# Tuning a nanobody against Lishizhenia TonB

The target is TonB from Lishizhenia, or possibly one domain of it. In Gram-negative bacteria, TonB proteins relay energy to nutrient transporters in the outer membrane.

Target sequence: MKFTKFCLALSLCLMVFGIQAQENPEVPTTTPDEVATFVGGQKAMMTYLIDHVRYPDSAKQEGISGKVYLRFVVEKDGSISSVEVLKGVNELLDAQAKKAIEEMPAWTPAVADGLKVRSYVTLPINFELAK

The binder is a 120-residue nanobody, starting from this sequence: QVQLQESGGGSVQAGGSLRLSCVASGSTSDILEMDWYRQAPGKQRELVAGIISSGKTRYGDFVKGRFTISRDNAKNTVYLQMDSLKPEDTAVYYCAALSAEGPLNSSYYWGHGTQVTVSS

In silico complex, binder last:
Amino acid sequence: MKFTKFCLALSLCLMVFGIQAQENPEVPTTTPDEVATFVGGQKAMMTYLIDHVRYPDSAKQEGISGKVYLRFVVEKDGSISSVEVLKGVNELLDAQAKKAIEEMPAWTPAVADGLKVRSYVTLPINFELAK
Amino acid sequence: QVQLQESGGGSVQAGGSLRLSCVASGSTSDILEMDWYRQAPGKQRELVAGIISSGKTRYGDFVKGRFTISRDNAKNTVYLQMDSLKPEDTAVYYCAALSAEGPLNSSYYWGHGTQVTVSS
């Protein structure tokens, strides 16, 4: 008959893991050494926005236009999080703008002190009617 | 350009309360959000609270309902009511404003800070 000799060491390790204090998440910087950028620069970002921001038909018909200002976090891996409408136009336009930002491909992250850092980015999305 | 002036800091015993104020002046119509940050010695600056133009608020996780941000638009002033203060809340508290600078840009403006000291 085989007896397992390792049971006692495992229970001691589990006790240690159960006591760790929870750390606060790192605050995104507003003043990095290198800002986060959309891959391909501003021209690529404008192309993305033209292709992915939908102007709702009901908003067009009602003549509703303006800028939706959003802030989001570019994470250390370039992913987008924490998308917030800071100043909007209405629920329809705000939702379209928010969706377009949330669906962005990964950005090049910001750099501070030679390290990739979380950073805030603020962008306006302009809903303009044809003249 | 936005200028920010904090007031209301000071010393208080643990469990006490303080109310901070921040008056904004200059190009205040372009302000998208007003925030409170804090920085303790040897620590990074961290978000305490923010309020956007709709009145929606956000708080740092450490706040846990003890602080309340509010705004008086007529005075271009934001307030931070700090209750149930702990020694860990000892820091310089900074007012910040996020302002639109143009079609694709924005900037943070910072006040000089006000000291909050909470004694055991």
């Amino acid at each position: 008959m085989k007896f397992t000799k390792f049971c006692l060491a495992l229970s001691l390790c589990l006790m240690v893991f159960g006591i760790q204090a929870q750390e606060n998440p790192e605050v995104p910087t507003t003043t990095p050494d290198e800002v986060a950028t959309f891959v391909g620069g501003q021209k690529a970002m404008m192309t993305y926005l033209i292709d992915h921001v939908r102007y709702p038909d009901s908003a067009k018909q009602e003549g509703i236009s303006g800028k939706v200002y959003l802030r989001f976090v570019v994470e250390k891996d370039g992913s987008i999080s924490s998308v917030e409408v800071l100043k909007g136009v209405n629920e329809l336009l705000d939702a379209q703008a928010k969706k377009a930002i949330e669906e962005m491909p990964a950005w090049t992250p910001a750099v501070a002190d030679g390290l990739k850092v979380r950073s805030y980015v603020t962008l306006p999305i302009n809903f303009e009617l044809a003249k | 350009q936005v200028q920010l002036q904090e007031s209301g800091g000071g010393s208080v015993q643990a469990g006490g309360s303080l109310r901070l104020s921040c008056v904004a002046s200059g190009s205040t119509s372009d302000i998208l959000e007003m925030d409170w940050y804090r920085q303790a010695p040897g620590k990074q600056r961290e978000l305490v609270a923010g309020i956007i133009s709709s009145g929606k608020t956000r708080y740092g996780d450490f706040v846990k309902g003890r602080f309340t941000i509010s705004r008086d638009n007529a005075k271009n002033t934001v307030y931070l009511q700090m209750d149930s203060l702990k020694p860990e809340d000892t820091a310089v508290y900074y007012c910040a404003a996020l302002s639109a600078e143009g079609p694709l840009n924005s900037s943070y403006y910072w006040g000089h800070g006000t000291q909050v000291t909470v004694s055991s």

The site lies mostly on target strands, which carry K67, Y69, R71, E84 to K87, Y120, T122 and P124, with loop residues N24, E26, V27 and T30 alongside. Numbering runs sequentially along each chain and follows no antibody scheme.

All structures here are computer models, and every binding outcome is a prediction drawn from them, not a measurement. Each candidate is compared with the baseline, the best design so far. The first baseline is the starting nanobody, which the models cannot place reliably on the target.

1. What does S53A do in the binder's CDR2? With the pose unsettled, S53 has no known partner. The candidate ranks about level with the baseline and is not kept. Its placement is just as uncertain, so the loss of this hydroxyl tells us little.

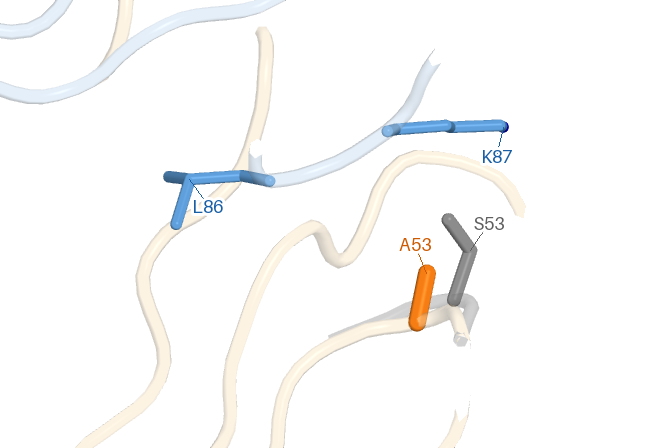
S53A near target L86 and K87, with the old side chain in gray, the new one in orange and target residues in blue. Only one of the repeated predictions is pictured each time, with dashes for its possible hydrogen bonds; only those that persist from model to model count as bonds in the text.

2. How does E33A fare in CDR1? The binder's E33 has no contacts we can trust. The replacement is predicted to impair binding, and the baseline stays. This candidate also lacks a dependable pose, leaving no structural explanation.

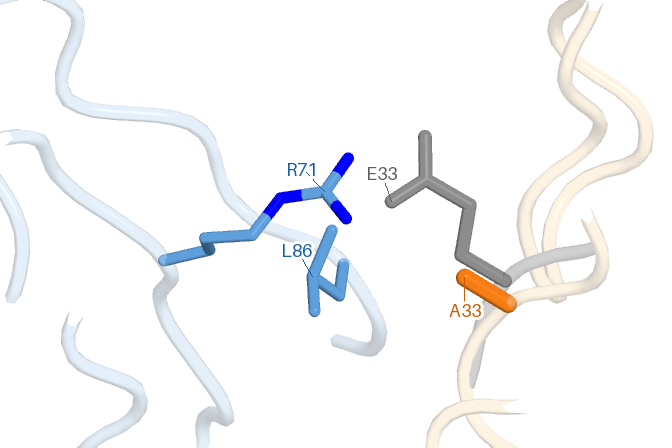
E33A with target R71 and L86.

3. What happens with I52A in CDR2? The branched side chain of I52 has no established partner either. This candidate ranks higher and becomes the baseline. A credible pose now emerges, with A52 resting against target L86. Isoleucine may have been too bulky to let the loop approach that leucine.

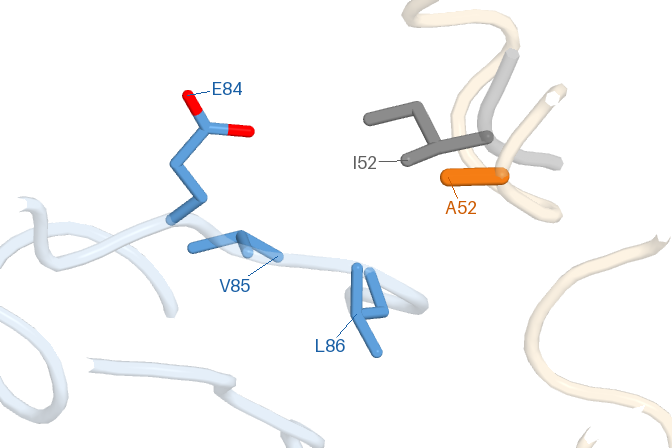
I52A with target E84, V85 and L86.

4. Does R58F suit CDR2? The binder's R58 sits close to target R71, putting positive charges side by side. The replacement is predicted to destabilize the complex severely and is dropped. The pose becomes uncertain again. Despite the apparent repulsion, arginine seems to offer something a rigid ring cannot, perhaps flexible reach or hydrogen bonding.

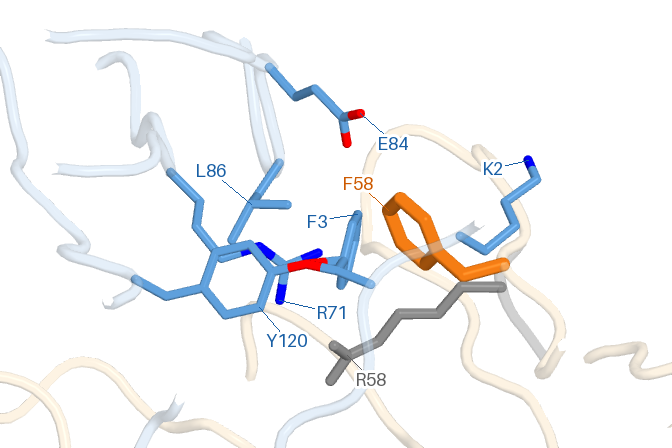
R58F with target residues including R71, E84, L86 and Y120.

5. What about R58Y, a ring with a hydroxyl? It removes the same arginine beside target R71. This candidate is far inferior by the score, so R58 stays. Once more there is no reliable placement, suggesting that a polar tip does not make an aromatic ring fit here.

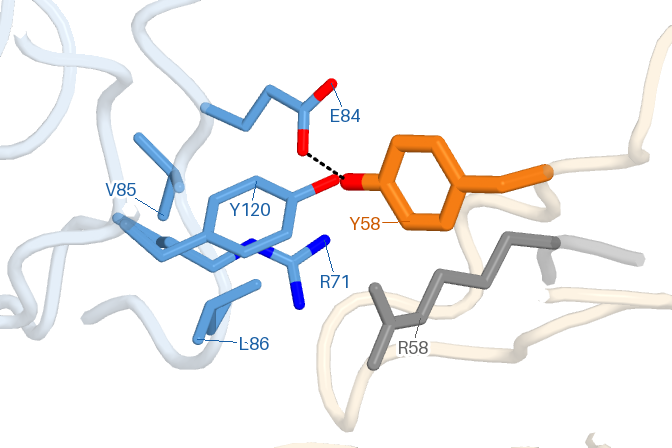
R58Y with target R71, E84, V85, L86 and Y120.

6. How does the complex respond to S54N? In CDR2, S54 hydrogen-bonds to the backbone of target V85, and its own backbone bonds to that of L86. The replacement is predicted to improve binding and joins the baseline. N54 preserves those bonds and also leans against L86. Elsewhere, binder E33 comes into contact with L86, while binder L104 leaves target P124. The larger polar side chain probably seats the loop more snugly along the strand.

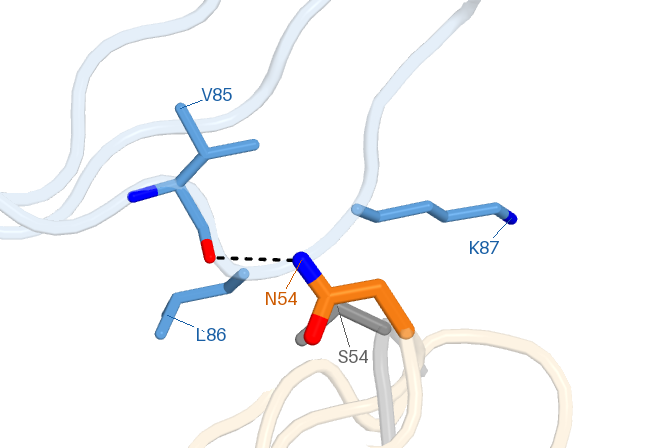
S54N with target V85, L86 and K87.

7. What does E33A do on the present baseline? Binder E33 now forms a salt bridge with target R71 and touches L86. This time the replacement is predicted to stabilize the complex, and it is carried forward. A33 keeps the L86 contact, while binder D35 takes up a salt bridge with R71 and binder Y108 hydrogen-bonds to it. Removing the glutamate may free R71 for better-placed partners. The contrast with candidate 2 suggests that this benefit depends on the reshaped CDR2.

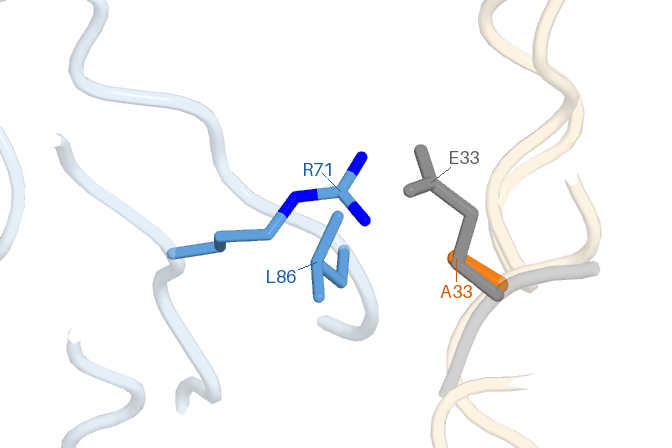
E33A with target R71 and L86.

8. What follows from L32V in CDR1? The binder's L32 nestles among target Y69, L86 and K87. The candidate ranks much lower and is set aside. With valine, the models no longer settle on a pose. It is also hydrophobic, but being shorter and branched nearer the backbone, it probably cannot fill the same space.

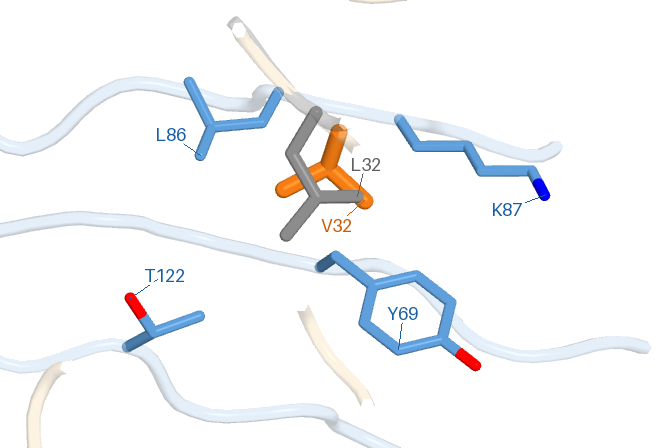
L32V with target Y69, L86, K87 and T122.

9. Does M34T make a difference? M34 lies in CDR1 but has no consistent contact with the target. The candidate is superior by the score and becomes the baseline. T34 makes no lasting contact either, so the interface does not explain the gain. An indirect effect on neighbouring binder residues A33 and D35 is one possibility.

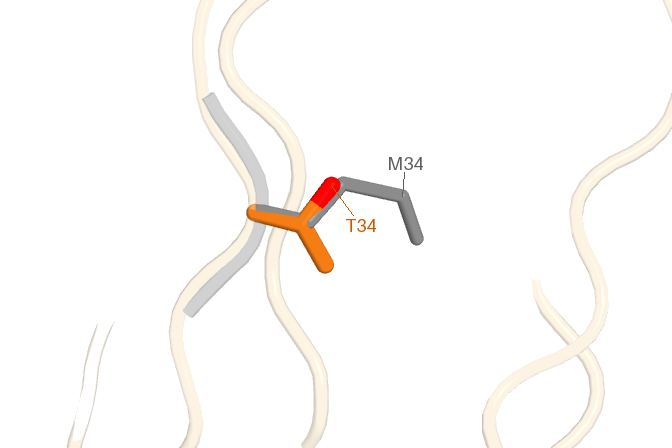
M34T, with the old binder laid onto the new pose and no target residue close enough to draw.

10. How does S53A behave with a defined pose? Binder S53 makes a backbone hydrogen bond with target L86 and lies against K87. Predicted binding is essentially unchanged, and serine stays for now. A53 makes the same contacts, which suggests that the hydroxyl contributes little.

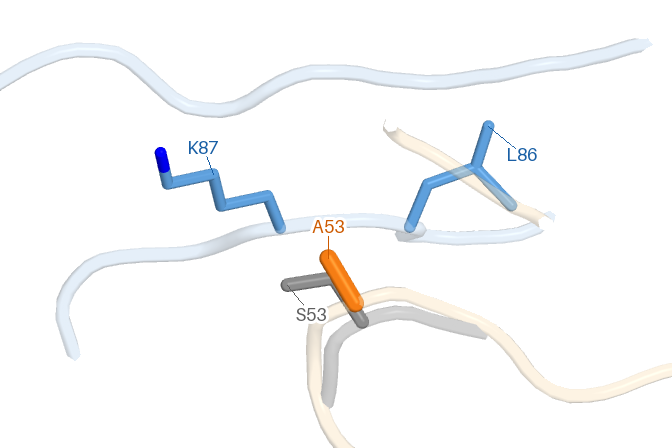
S53A with target L86 and K87.

11. What is the effect of Y108F in CDR3? The binder's Y108 touches target T30 and Y120 and hydrogen-bonds to R71. The replacement is predicted to impair binding sharply and is not adopted. F108 retains only the contact with T30. The hydroxyl probably anchored the ring at R71, helping to hold it against Y120 as well.

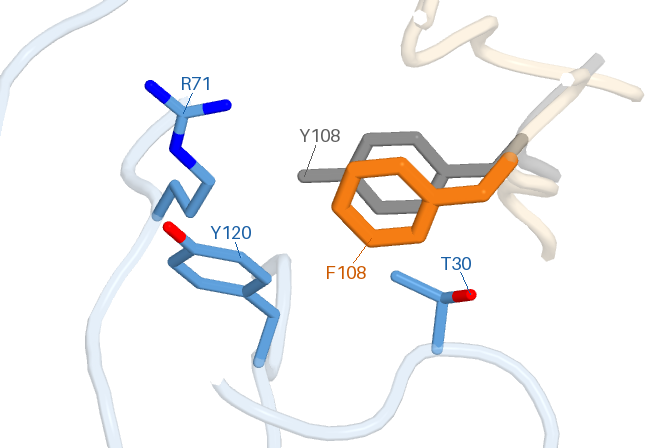
Y108F with target T30, R71 and Y120.

12. How does S53A + K56S + Y108W fare? In the binder, S53 lies along target L86 and K87, K56 has no regular partner, and Y108 meets T30, R71 and Y120. The combination ranks higher, and all three replacements enter the baseline. A53 keeps the serine's contacts, and S56 just grazes target E84 and V85. W108 rests against T30, R71 and Y120 without the hydrogen bond, so its broad ring may supply through surface contact what phenylalanine could not. S53A was neutral alone, but the gain cannot be assigned to any one replacement.

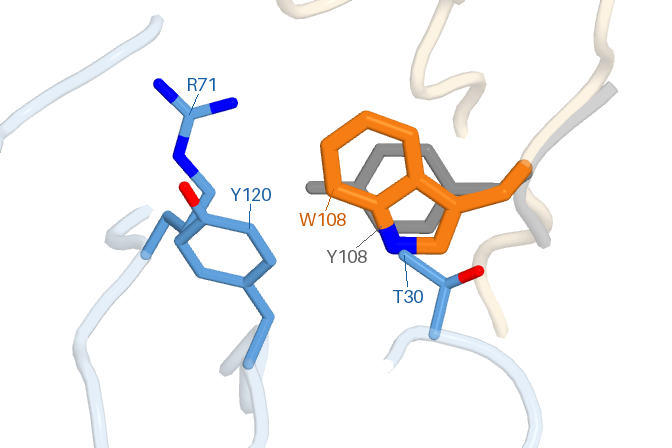
Y108W with target T30, R71 and Y120.

13. What comes of A52S + R58N + W108Y? Binder A52 touches target L86, R58 sits near R71 and now hydrogen-bonds to Y120, and W108 spans T30, R71 and Y120. Together the replacements are predicted to destabilize the complex greatly, and none is kept. S52 still meets L86, but N58 only brushes R71 and E84. Y108 touches T30 and hydrogen-bonds to R71. Both 58 and 108 lose hold of target Y120, a plausible cause, though the individual effects are not separated.

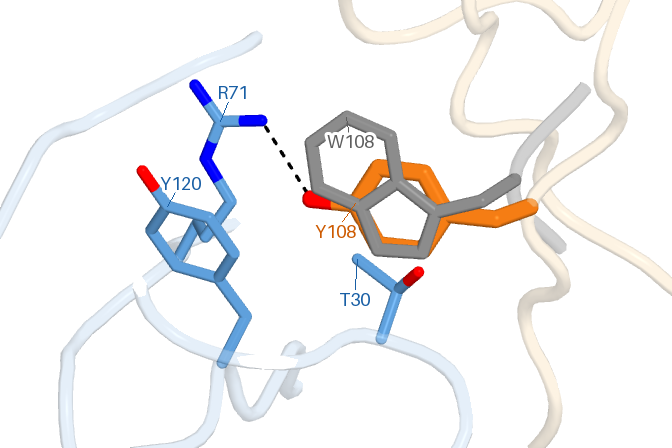
W108Y with target T30, R71 and Y120.

14. How does D35Q play out in CDR1? The binder's D35 forms the salt bridge with target R71. The candidate ranks far lower, so aspartate remains. Q35 still hydrogen-bonds to R71, but it is neutral and longer. The negative charge probably matters, especially with the positive binder residue R58 also near R71.

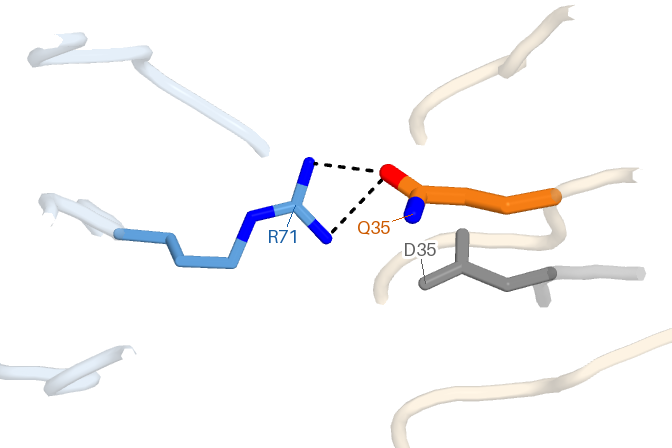
D35Q with target R71.

15. What does L32Y + N54G + W108Q do across the CDRs? Binder L32 sits among target Y69, L86 and K87, N54 bonds along V85 and L86, and W108 covers T30, R71 and Y120. The result is much inferior by the score and is discarded. No trustworthy pose remains. Tyrosine may crowd the leucine's space, glycine may loosen CDR2, and glutamine lacks a broad ring, but none can be blamed alone.

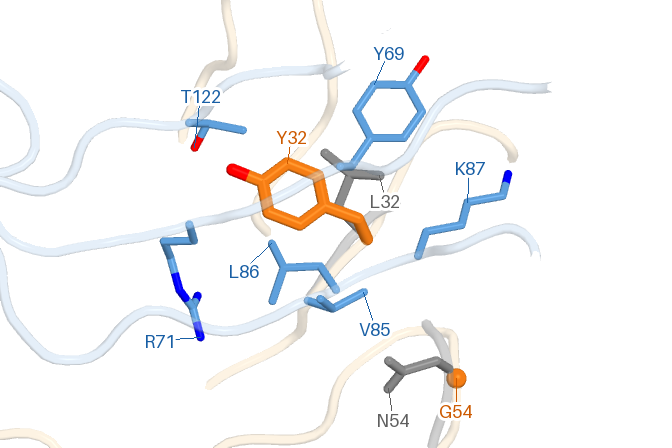
L32Y and N54G, with the variant laid onto the earlier design's pose beside target residues including Y69, V85, L86 and K87.

16. Does S56T matter in CDR2? Binder S56 only skims target E84 and V85. The candidate ranks about the same, and the baseline stands. T56 makes equally faint contact, so the extra methyl group seems to find little to hold.

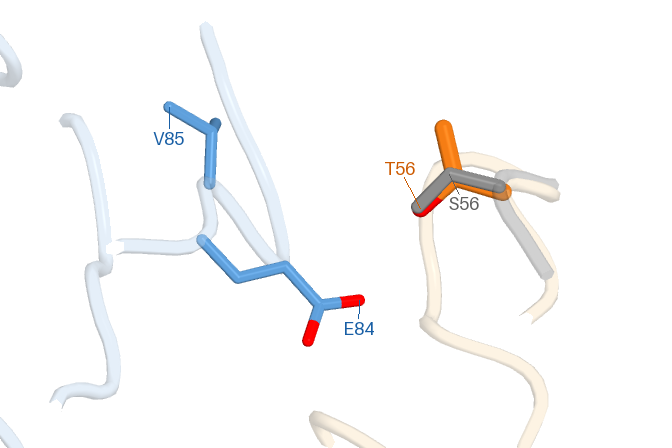
S56T with target E84 and V85.

17. What about a negative charge there, with S56D? The serine it replaces lightly touches target E84 and V85. Predicted binding hardly moves, and S56 is retained. D56 grazes only V85. The position probably has enough room at the edge of the interface to keep an acid clear of E84.

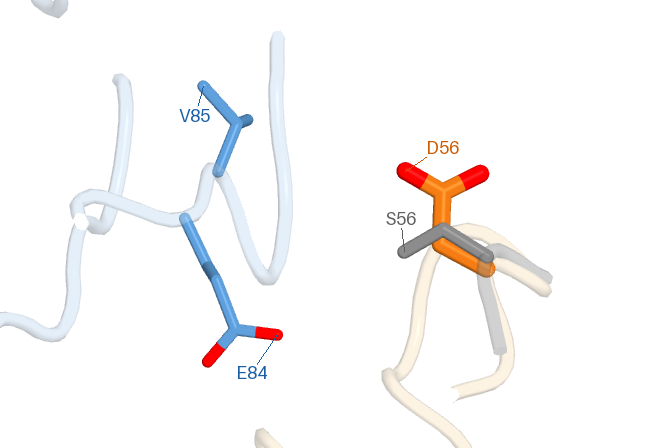
S56D with target E84 and V85.

The best design overall is candidate 12, which carries E33A + M34T + I52A + S53A + S54N + K56S + Y108W. It ranks far above the starting nanobody, and its interface is predicted with confidence.

Final sequence: QVQLQESGGGSVQAGGSLRLSCVASGSTSDILATDWYRQAPGKQRELVAGIAANGSTRYGDFVKGRFTISRDNAKNTVYLQMDSLKPEDTAVYYCAALSAEGPLNSSWYWGHGTQVTVSS

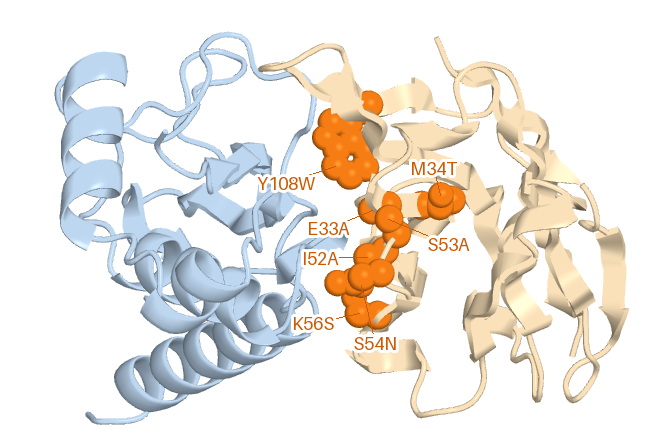
The whole final complex, with the target in pale blue, the binder in pale orange and side chains that differ from the start as orange spheres.

So what does this target want from a binder? Around target L86, the predictions favor a close fit: leucine at binder position 32, reaching Y69 and K87 too, and small alanines at 33 and 52. They favor a CDR2 that hydrogen-bonds along the backbone of V85 and L86, with serine or alanine at 53 and asparagine at 54.

Around target R71 and Y120, they favor aspartate at binder position 35, arginine at 58, and an aromatic at 108 that engages both target residues and T30. Tryptophan does this in the best design, and tyrosine does so in earlier baselines. Binder L98 meets R71 and T122, S106 meets T122, and framework Y37 meets V27, though these positions are untested. Threonine is preferred to methionine at 34 for unclear reasons, while 56 accepts serine, threonine or aspartate.

The predictions argue against shortening 32 to valine, keeping isoleucine at 52, replacing the acid at 35 with glutamine, and placing an aromatic at 58 or phenylalanine at 108. Once CDR2 is seated, they also disfavor glutamate at 33, even though it can form a salt bridge with R71.